# Mutating a nanobody against a bacterial DUF5615 domain

The target was a bacterial DUF5615 domain-containing protein.

Target sequence: MPHTVYLDDCSDDNLLIARIKQAGHDVISPRGIGTAGIDDRDHLEYAARHRLVLLTHNPQDFIDLHELWKMHERQHSGILLVYRDNNPSKDMTAADIVEALEKLLASGLPIENTVNTLNHWR

Starting nanobody, numbered sequentially along the chain: QVKLEESGGGLVQAGRSLRLSCAASEHTSSNYTMGWFRQAPGKERESVAVIFGGSGRTSYADSVKGRFTISRDNAKKTLYLQMNSLKPEDTAVYYCAAVSTTPGRENSWGQGTQVTVSS

Predicted structure:
Amino acid sequence: MPHTVYLDDCSDDNLLIARIKQAGHDVISPRGIGTAGIDDRDHLEYAARHRLVLLTHNPQDFIDLHELWKMHERQHSGILLVYRDNNPSKDMTAADIVEALEKLLASGLPIENTVNTLNHWR
Amino acid sequence: QVKLEESGGGLVQAGRSLRLSCAASEHTSSNYTMGWFRQAPGKERESVAVIFGGSGRTSYADSVKGRFTISRDNAKKTLYLQMNSLKPEDTAVYYCAAVSTTPGRENSWGQGTQVTVSS
């Protein structure tokens, strides 16, 4: 089934949004729904409430949130991490991110309640 | 399996301090996310403090910020909760917990230690 991707603030990029849509997935941006600037915790709560897969360029904060939620037995619809090296020539482009996303989805691995690093799916 | 054993609870006057300990029997080389929870009579169990395995950052309930400090000593396999400026509303059974890193395994919990704060 297609997934709806929710971007956090650091991932809310027009080119990424366009590429995700071109790949056949729905995408929600914080700017588009009025949640821009809210805390990472609130982004994850929004995504989980609406059964959205969260994509972030801020991995450690969302790894910590995932562990906290597991400790409280709370569930989410999946977290996708993108790491940056502060080197635009080596960082994942929007096309790289969508390609990695599609490889992950094609693998058949469960996404719900998991954390996946898209860099590993290049 | 990680086994957790709390100690250090007791009866204490309001305004005083206690230090809780949680000894882990196994699996000390892993950076488990660990935390303290508490349950007062007639209330649901609530999170008090968490120390994250990966980042080492800490998180606290609003009711204890500035008064309680979570820490751990990896060499001793021990998690601590320093509780300062105790209030009667801090009276509860305090539980140590550790998040399992193994898929499908439940979190580990200690048996609890009673803290009673008298006015």
């Amino acid at each position: 089934m297609p997934h709806t991707v929710y971007l956090d603030d650091c991932s809310d990029d027009n080119l990424l949004i366009a590429r995700i849509k071109q790949a056949g997935h729905d995408v929600i941006s914080p700017r588009g729904i009025g949640t821009a600037g809210i805390d990472d915790r609130d982004h994850l709560e929004y995504a989980a409430r609406h059964r959205l897969v969260l994509l972030t360029h801020n991995p450690q904060d969302f790894i910590d949130l995932h562990e906290l939620w597991k400790m409280h037995e709370r569930q989410h619809s999946g977290i996708l991490l993108v790491y940056r090296d502060n080197n635009p020539s080596k960082d994942m482009t929007a096309a790289d991110i969508v390609e990695a996303l599609e490889k992950l989805l094609a693998s058949g691995l469960p996404i719900e309640n998991t954390v996946n690093t898209l860099n590993h799916w290049r | 399996q990680v086994k957790l054993e709390e100690s250090g609870g007791g009866l204490v006057q309001a305004g005083r301090s206690l230090r809780l300990s949680c000894a882990a029997s196994e699996h000390t080389s892993s950076n488990y996310t660990m935390g303290w929870f508490r349950q007062a009579p007639g209330k649901e169990r609530e999170s008090v403090a968490v120390i994250f395995g990966g980042s080492g950052r800490t998180s606290y309930a609003d009711s204890v910020k500035g008064r309680f400090t979570i820490s751990r000593d990896n060499a001793k396999k021990t998690l601590y909760l320093q509780m300062n400026s105790l209030k009667p509303e801090d009276t509860a059974v305090y539980y140590c917990a550790a998040v399992s890193t193994t898929p499908g395994r439940e979190n580990s919990w200690g048996q609890g230690t009673q803290v009673t704060v008298s006015s």

All structures and binding effects here are computed estimates that would need confirming by experiment.

## Step 1: V99A + S100N

In the binder's CDR3, Val99 rested against target Lys70 and Met71, and Ser100 made a backbone hydrogen bond to Lys70. Against the target, the V99A + S100N form was predicted to perform worse than the starting design, which remained the current lead. No reliable pose emerged, and neither mutation could be blamed individually.

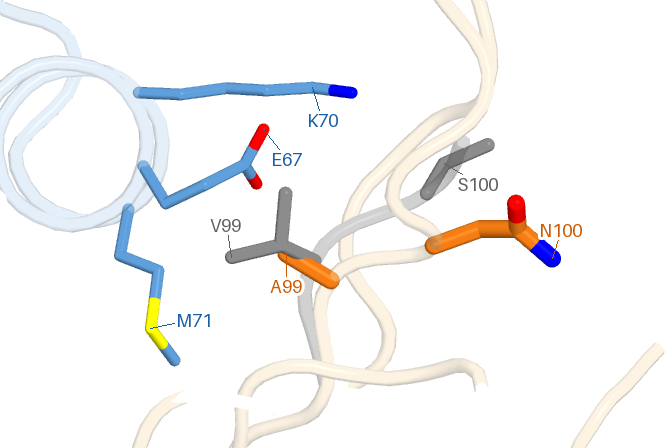
V99A + S100N near target Glu67, Lys70 and Met71, with old side chains gray, new ones orange and target residues blue. Only one of the repeated predictions is pictured each time, with dashes for its possible hydrogen bonds; the description keeps to bonds found in a majority of the models.

## Step 2: T33P + F52S

Binder Thr33 in CDR1 touched target Glu67, while Phe52 in CDR2 lay against Asp64 and Leu68. Modelled binding of T33P + F52S showed a loss relative to the current lead. The variant could not be placed confidently. Proline may have strained CDR1, or serine may have left the ring's space unfilled.

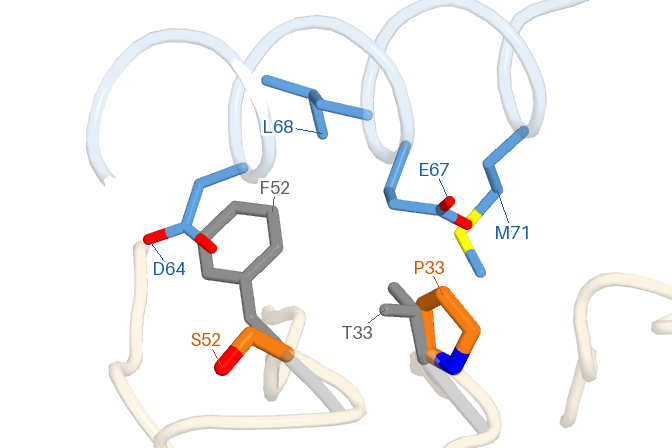
T33P + F52S overlaid on the earlier pose, with target Asp64, Glu67, Leu68 and Met71.

## Step 3: F52Y + G54N

In CDR2, Phe52 covered target Asp64 and Leu68, and Gly54 only grazed Gln60. The predicted standing of F52Y + G54N was above the current lead, and both mutations were carried forward. Tyr52 kept the ring's contacts, while Asn54 reached target Ile63. The pair plausibly extended coverage of the target helix, though their contributions were not separated.

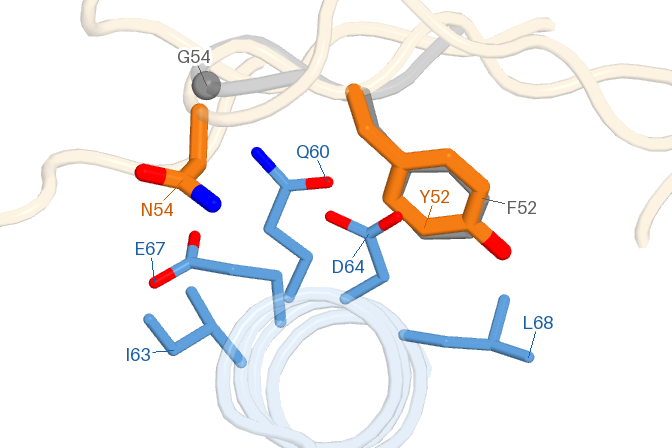
F52Y + G54N with target Gln60, Ile63, Asp64, Glu67 and Leu68.

## Step 4: G53A

Binder Gly53 in CDR2 had no consistent contact with the target. Put simply, G53A was expected to make this binder stick less tightly than the current lead. The model gave no dependable pose, and the contacts offered no explanation.

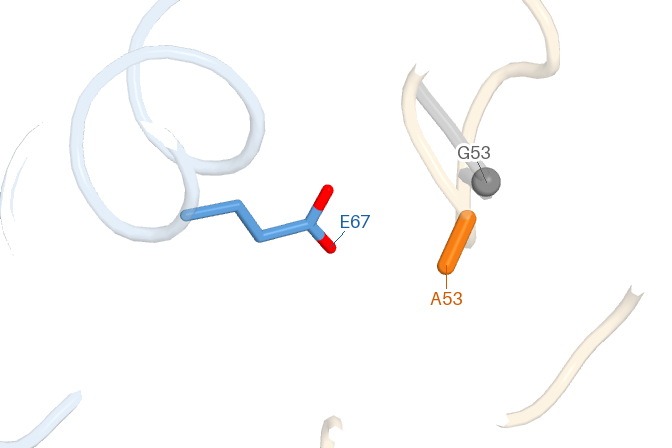
G53A beside target Glu67.

## Step 5: Y52K

The ring of binder Tyr52 sat on target Asp64 and Leu68. The Y52K form was predicted to perform far worse than the current lead, and no convincing pose was found. A positive charge might seem suited to this acidic neighbourhood, but a flexible lysine probably could not replace a flat ring against Leu68.

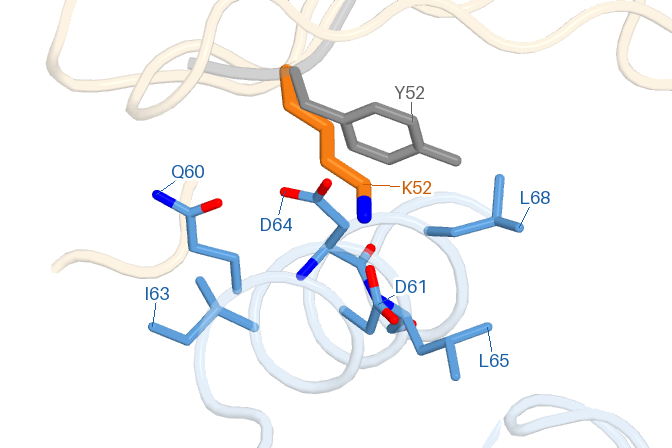
Y52K overlaid on the earlier pose, with target Asp61, Asp64 and Leu68 among the residues drawn.

## Step 6: S55A

Binder Ser55 in CDR2 hydrogen-bonded to target Asp64. For S55A, the computed result was a large loss of binding relative to the current lead. Its placement was uncertain. Alanine is serine without the hydroxyl, which suggested that this hydrogen bond to the carboxylate was an important anchor.

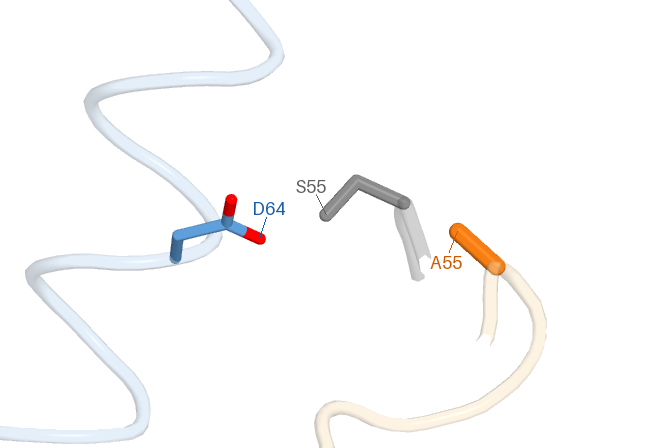
S55A beside target Asp64.

## Step 7: Y52H

This step returned to binder Tyr52 and its packing against target Asp64 and Leu68. In predicted standing, Y52H fell below the current lead, with no well-defined pose. Histidine is aromatic too, but its smaller, more polar ring was probably a poorer partner for leucine.

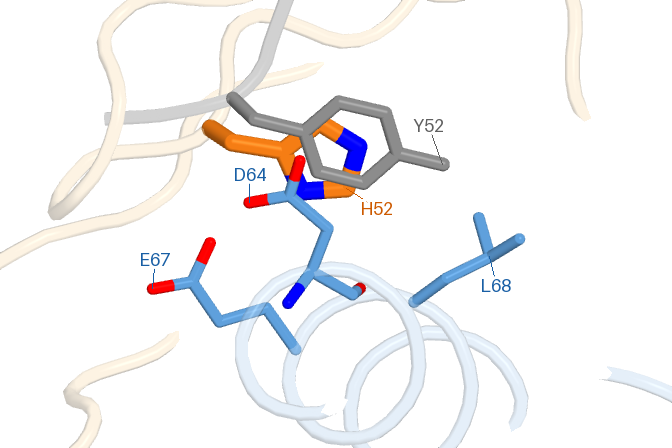
Y52H with target Asp64, Glu67 and Leu68.

## Step 8: S55Y + A98G

Binder Ser55 supplied a hydrogen bond to target Asp64, whereas Ala98 in CDR3 had no lasting target contact. S55Y + A98G was expected to make the binder stick far less tightly than the current lead. No trustworthy pose resulted. Tyrosine's hydroxyl likely sat too far out to stand in for serine's, although glycine may also have loosened CDR3.

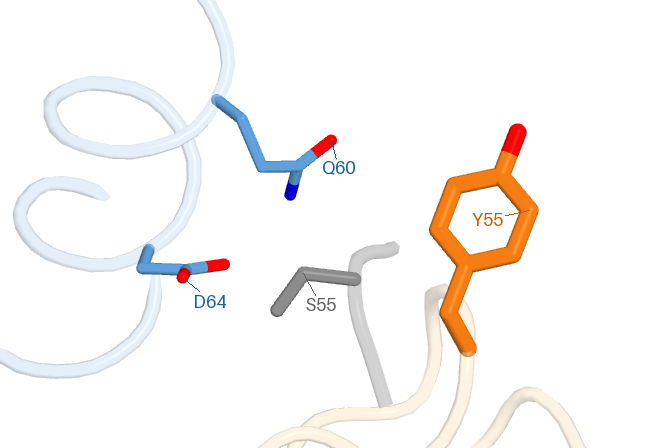
The S55Y mutation of this pair, with target Gln60 and Asp64.

## Step 9: V99A

Binder Val99, leaning on target Lys70 and Met71, was now mutated alone. The V99A form was predicted to perform better than the current lead and replaced it.

Ala99 touched only Met71, but contacts appeared elsewhere. Binder Thr33 gained a hydrogen bond to target Glu67 and packing against Met71, and framework Ser47 hydrogen-bonded to target His72. The smaller side chain may have let the whole face settle closer. The loss in step 1 therefore probably reflected S100N or the different CDR2 present then.

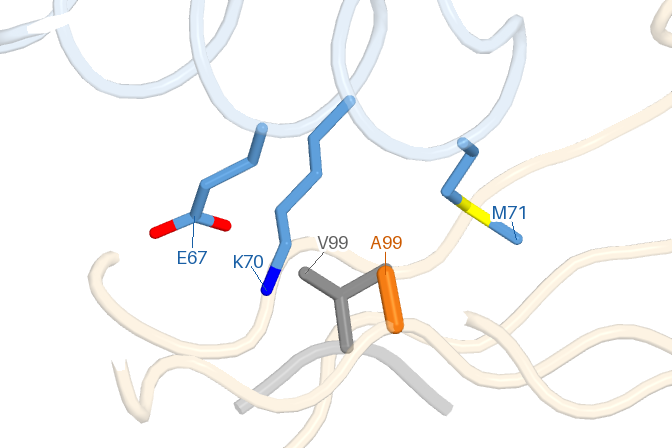
V99A with target Glu67, Lys70 and Met71.

## Step 10: S55F

In the current lead, binder Ser55 touched target Gln60 and hydrogen-bonded to Asp64. Computed binding for S55F showed a large loss against that lead, and the pose was unresolved. Phenylalanine added bulk and offered the carboxylate no donor. Together with the alanine and tyrosine variants, this pointed to a need for a short polar side chain.

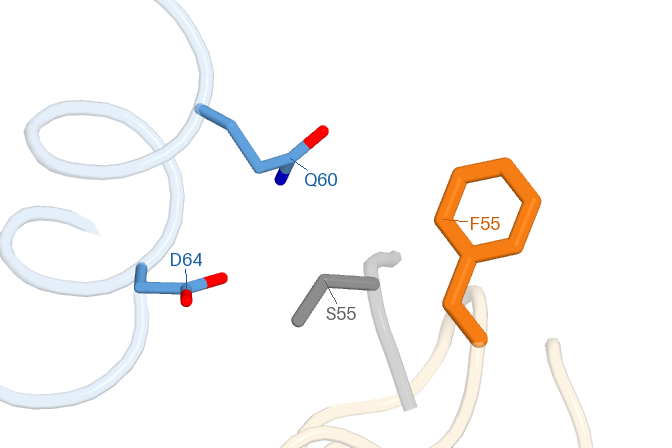
S55F overlaid on the earlier pose, with target Gln60 and Asp64.

## Step 11: T33S

Binder Thr33 hydrogen-bonded to target Glu67 and nestled against both Glu67 and Met71. T33S stood below the current lead in the predictions.

Ser33 kept the hydrogen bond but lost the packing. Binder Tyr52 picked up contact with Glu67, while Asn54 lost a hydrogen bond it had been making to target Gln60. Threonine's methyl group thus appeared to matter, filling space that a hydroxyl alone could not.

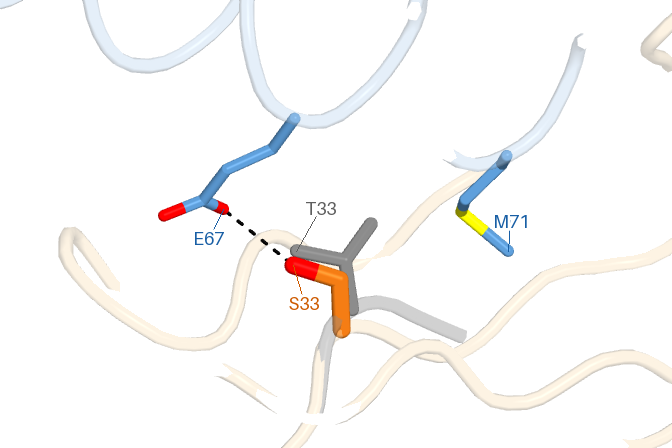
T33S with target Glu67 and Met71.

## Step 12: G35K

Binder Gly35 in CDR1 just brushed target Met71. Put simply, G35K was predicted to make the binder stick much less tightly than the current lead. It could not be docked with confidence. A long, charged side chain probably crowded the space that the methionine occupied.

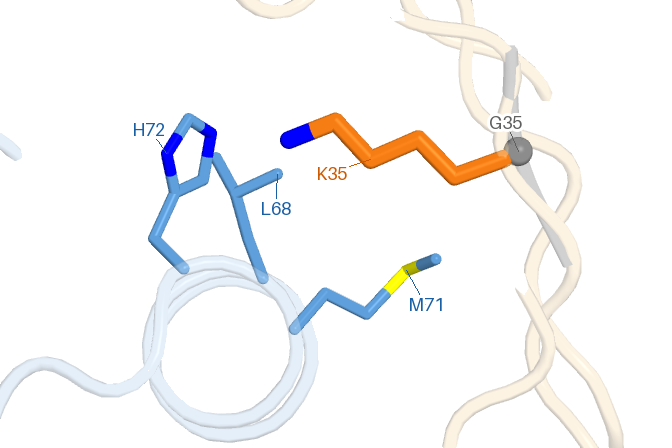
G35K overlaid on the earlier pose, with target Leu68, Met71 and His72.

## Step 13: A99L

Binder Ala99 rested on target Met71. The A99L form performed far worse than the current lead in the model and lacked a reliable pose. Leucine would normally suit methionine chemically, so size was the likelier problem. Since alanine had also beaten valine, room here appeared limited.

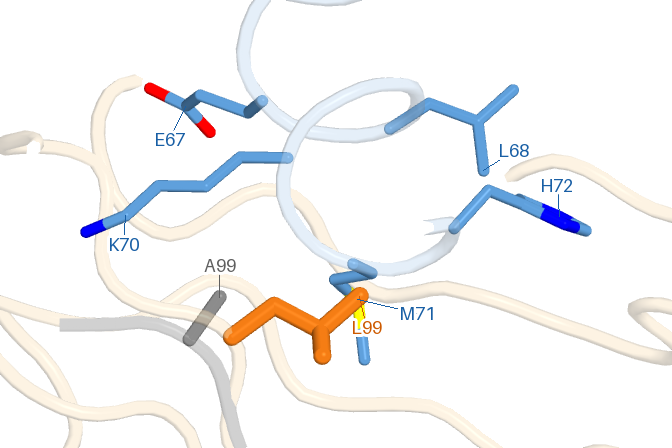
A99L overlaid on the earlier pose, with target Lys70, Met71 and their neighbours.

## Step 14: N107H

Binder Asn107 in CDR3 hydrogen-bonded to the backbone of target Lys70 and Met71. For N107H, predicted binding was far below that of the current lead, and no clear pose formed. Near a helix end, backbone carbonyls are often free to accept hydrogen bonds, and asparagine's amide probably reached them in a way that histidine's ring could not.

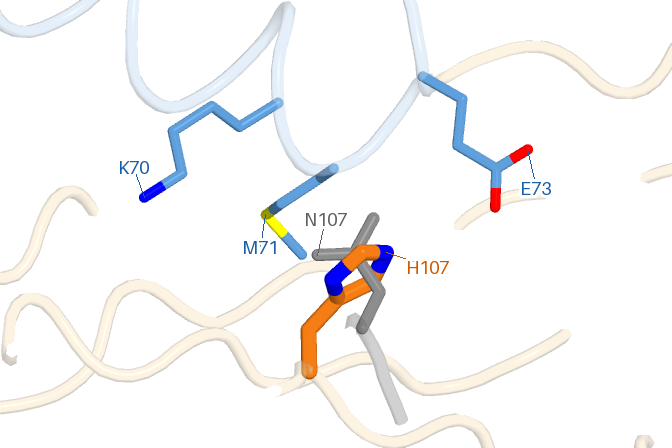
N107H with target Lys70, Met71 and Glu73.

## Step 15: T58I + N107A

Binder Thr58 in CDR2 made no persistent target contact, while Asn107 held the target backbone at Lys70 and Met71. The computed standing of T58I + N107A was far behind the current lead.

Ile58 remained off the interface, and Ala107 only skimmed Met71. Hydrogen bonds from binder Ser47 to target His72 and from Asn54 to target Gln60 also disappeared. Losing the amide was the likelier cause, though T58I was not tested alone.

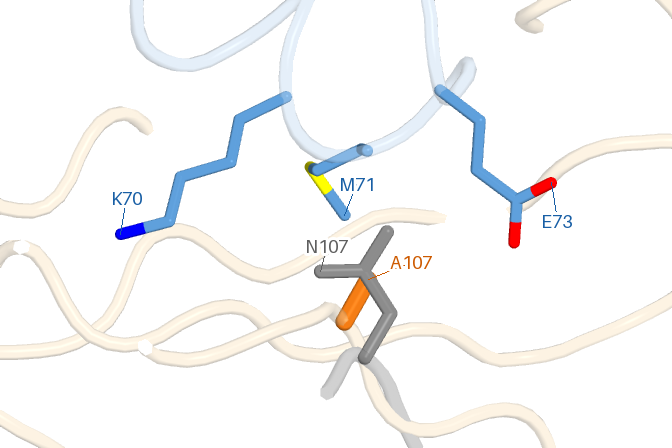
The N107A mutation of this pair, with target Lys70, Met71 and Glu73.

## Step 16: G53A

G53A was tried again, now on a lead carrying Ala99, in which binder Gly53 made a backbone hydrogen bond to target Glu67. The mutation was predicted to make the binder stick far more tightly, and this variant became the current lead.

Ala53 kept the backbone bond. Binder Tyr52 added packing against Glu67, and Asn107 gained another hydrogen bond to target Lys70. Alanine restricts the backbone more than glycine does and may have steadied a loop that was by now well placed. The background in step 4 differed only at position 99, so the benefit apparently depended on V99A.

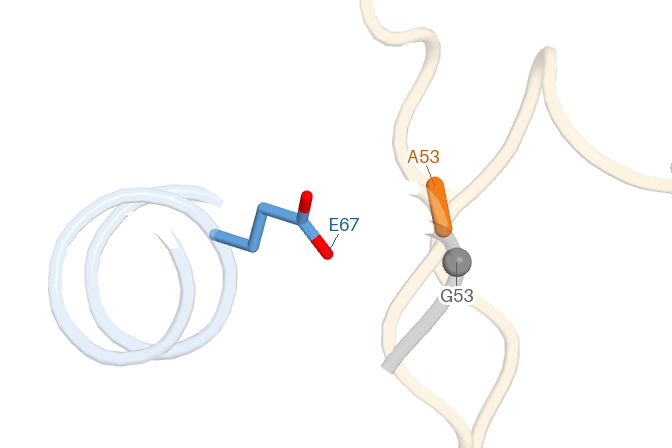
G53A beside target Glu67.

## Step 17: G35P

Binder Gly35 lay in faint contact with target Met71. The G35P form was expected to perform far worse than the current lead, and its pose was indeterminate. Proline could have distorted the binder's strand, but the similar result with lysine suggested that there was also little room for a side chain.

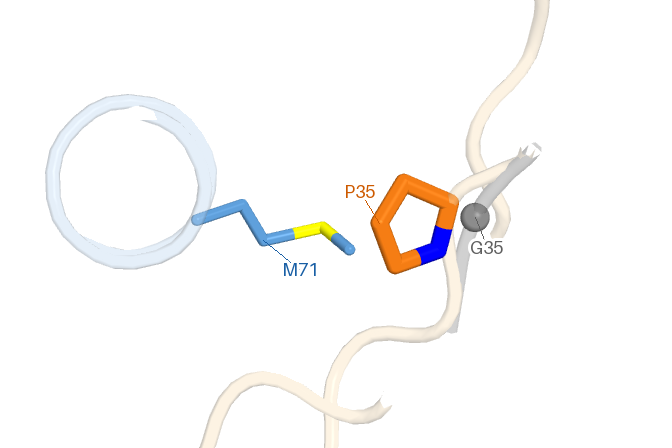
G35P overlaid on the earlier pose, with target Met71.

## Step 18: N107Y

Binder Asn107 now hydrogen-bonded to the backbone of target Lys70 and Met71, with a further bond to Lys70. Modelled binding of N107Y showed a large loss relative to the current lead, without a dependable pose. As with histidine and alanine, the likely reason was that tyrosine could not reproduce the compact amide's hydrogen bonds.

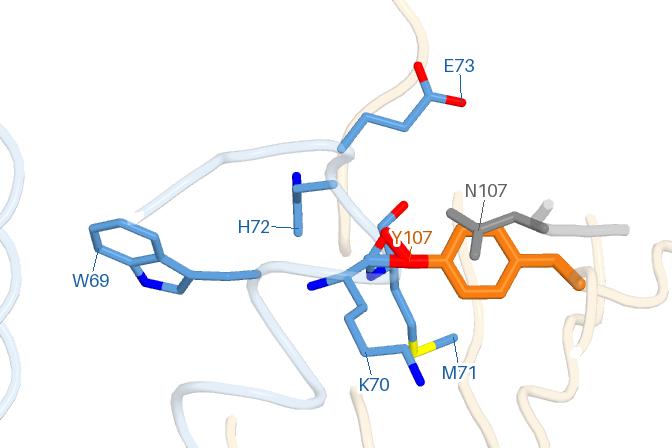
N107Y with target Trp69, Lys70, Met71, His72 and Glu73.

## The resulting design: F52Y + G53A + G54N + V99A

The best design was the lead from step 16. It was predicted to bind far better than the starting nanobody, with a confidently modelled interface.

Final sequence: QVKLEESGGGLVQAGRSLRLSCAASEHTSSNYTMGWFRQAPGKERESVAVIYANSGRTSYADSVKGRFTISRDNAKKTLYLQMNSLKPEDTAVYYCAAASTTPGRENSWGQGTQVTVSS

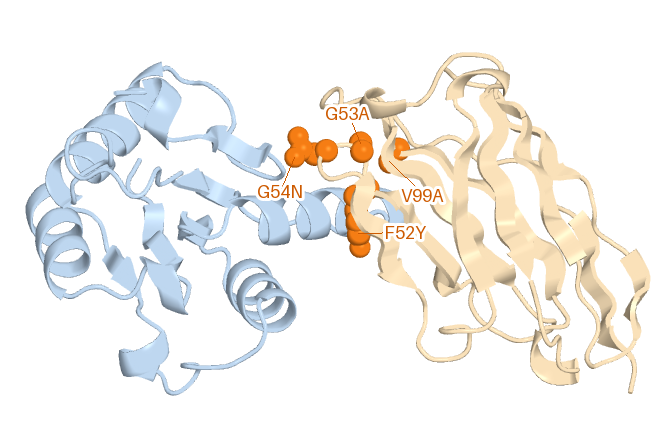
The whole final complex, with the target pale blue, the binder pale orange and the mutated side chains as orange spheres.

## What this target wants from a binder

The predictions favored a binder fitted closely along the target's helical surface from Gln60 to His72. At the acidic end, they favored a small hydroxyl at binder position 55 for target Asp64 and a large aromatic ring at 52 for Leu68. Binder Asn54 engaged target Gln60, Ile63 and Glu67, and Arg57, never mutated, formed salt bridges with Asp61 and Asp64.

Further along, binder Thr33 offered both a hydroxyl for target Glu67 and a methyl for packing. Target Met71 was surrounded by binder Thr33, Phe37, Val50 and Ala99, and Ser47 hydrogen-bonded to target His72. The helix end called for an amide at binder position 107, accompanied by a backbone bond from Arg105 to target Lys70.

The predictions disfavored bulk at binder positions 35, 55 and 99, smaller or charged replacements for the ring at 52, and every replacement tried for Asn107. Alanine at 53 was favored only once Ala99 was present, so a mutation that lost on one background could be worth retesting on another.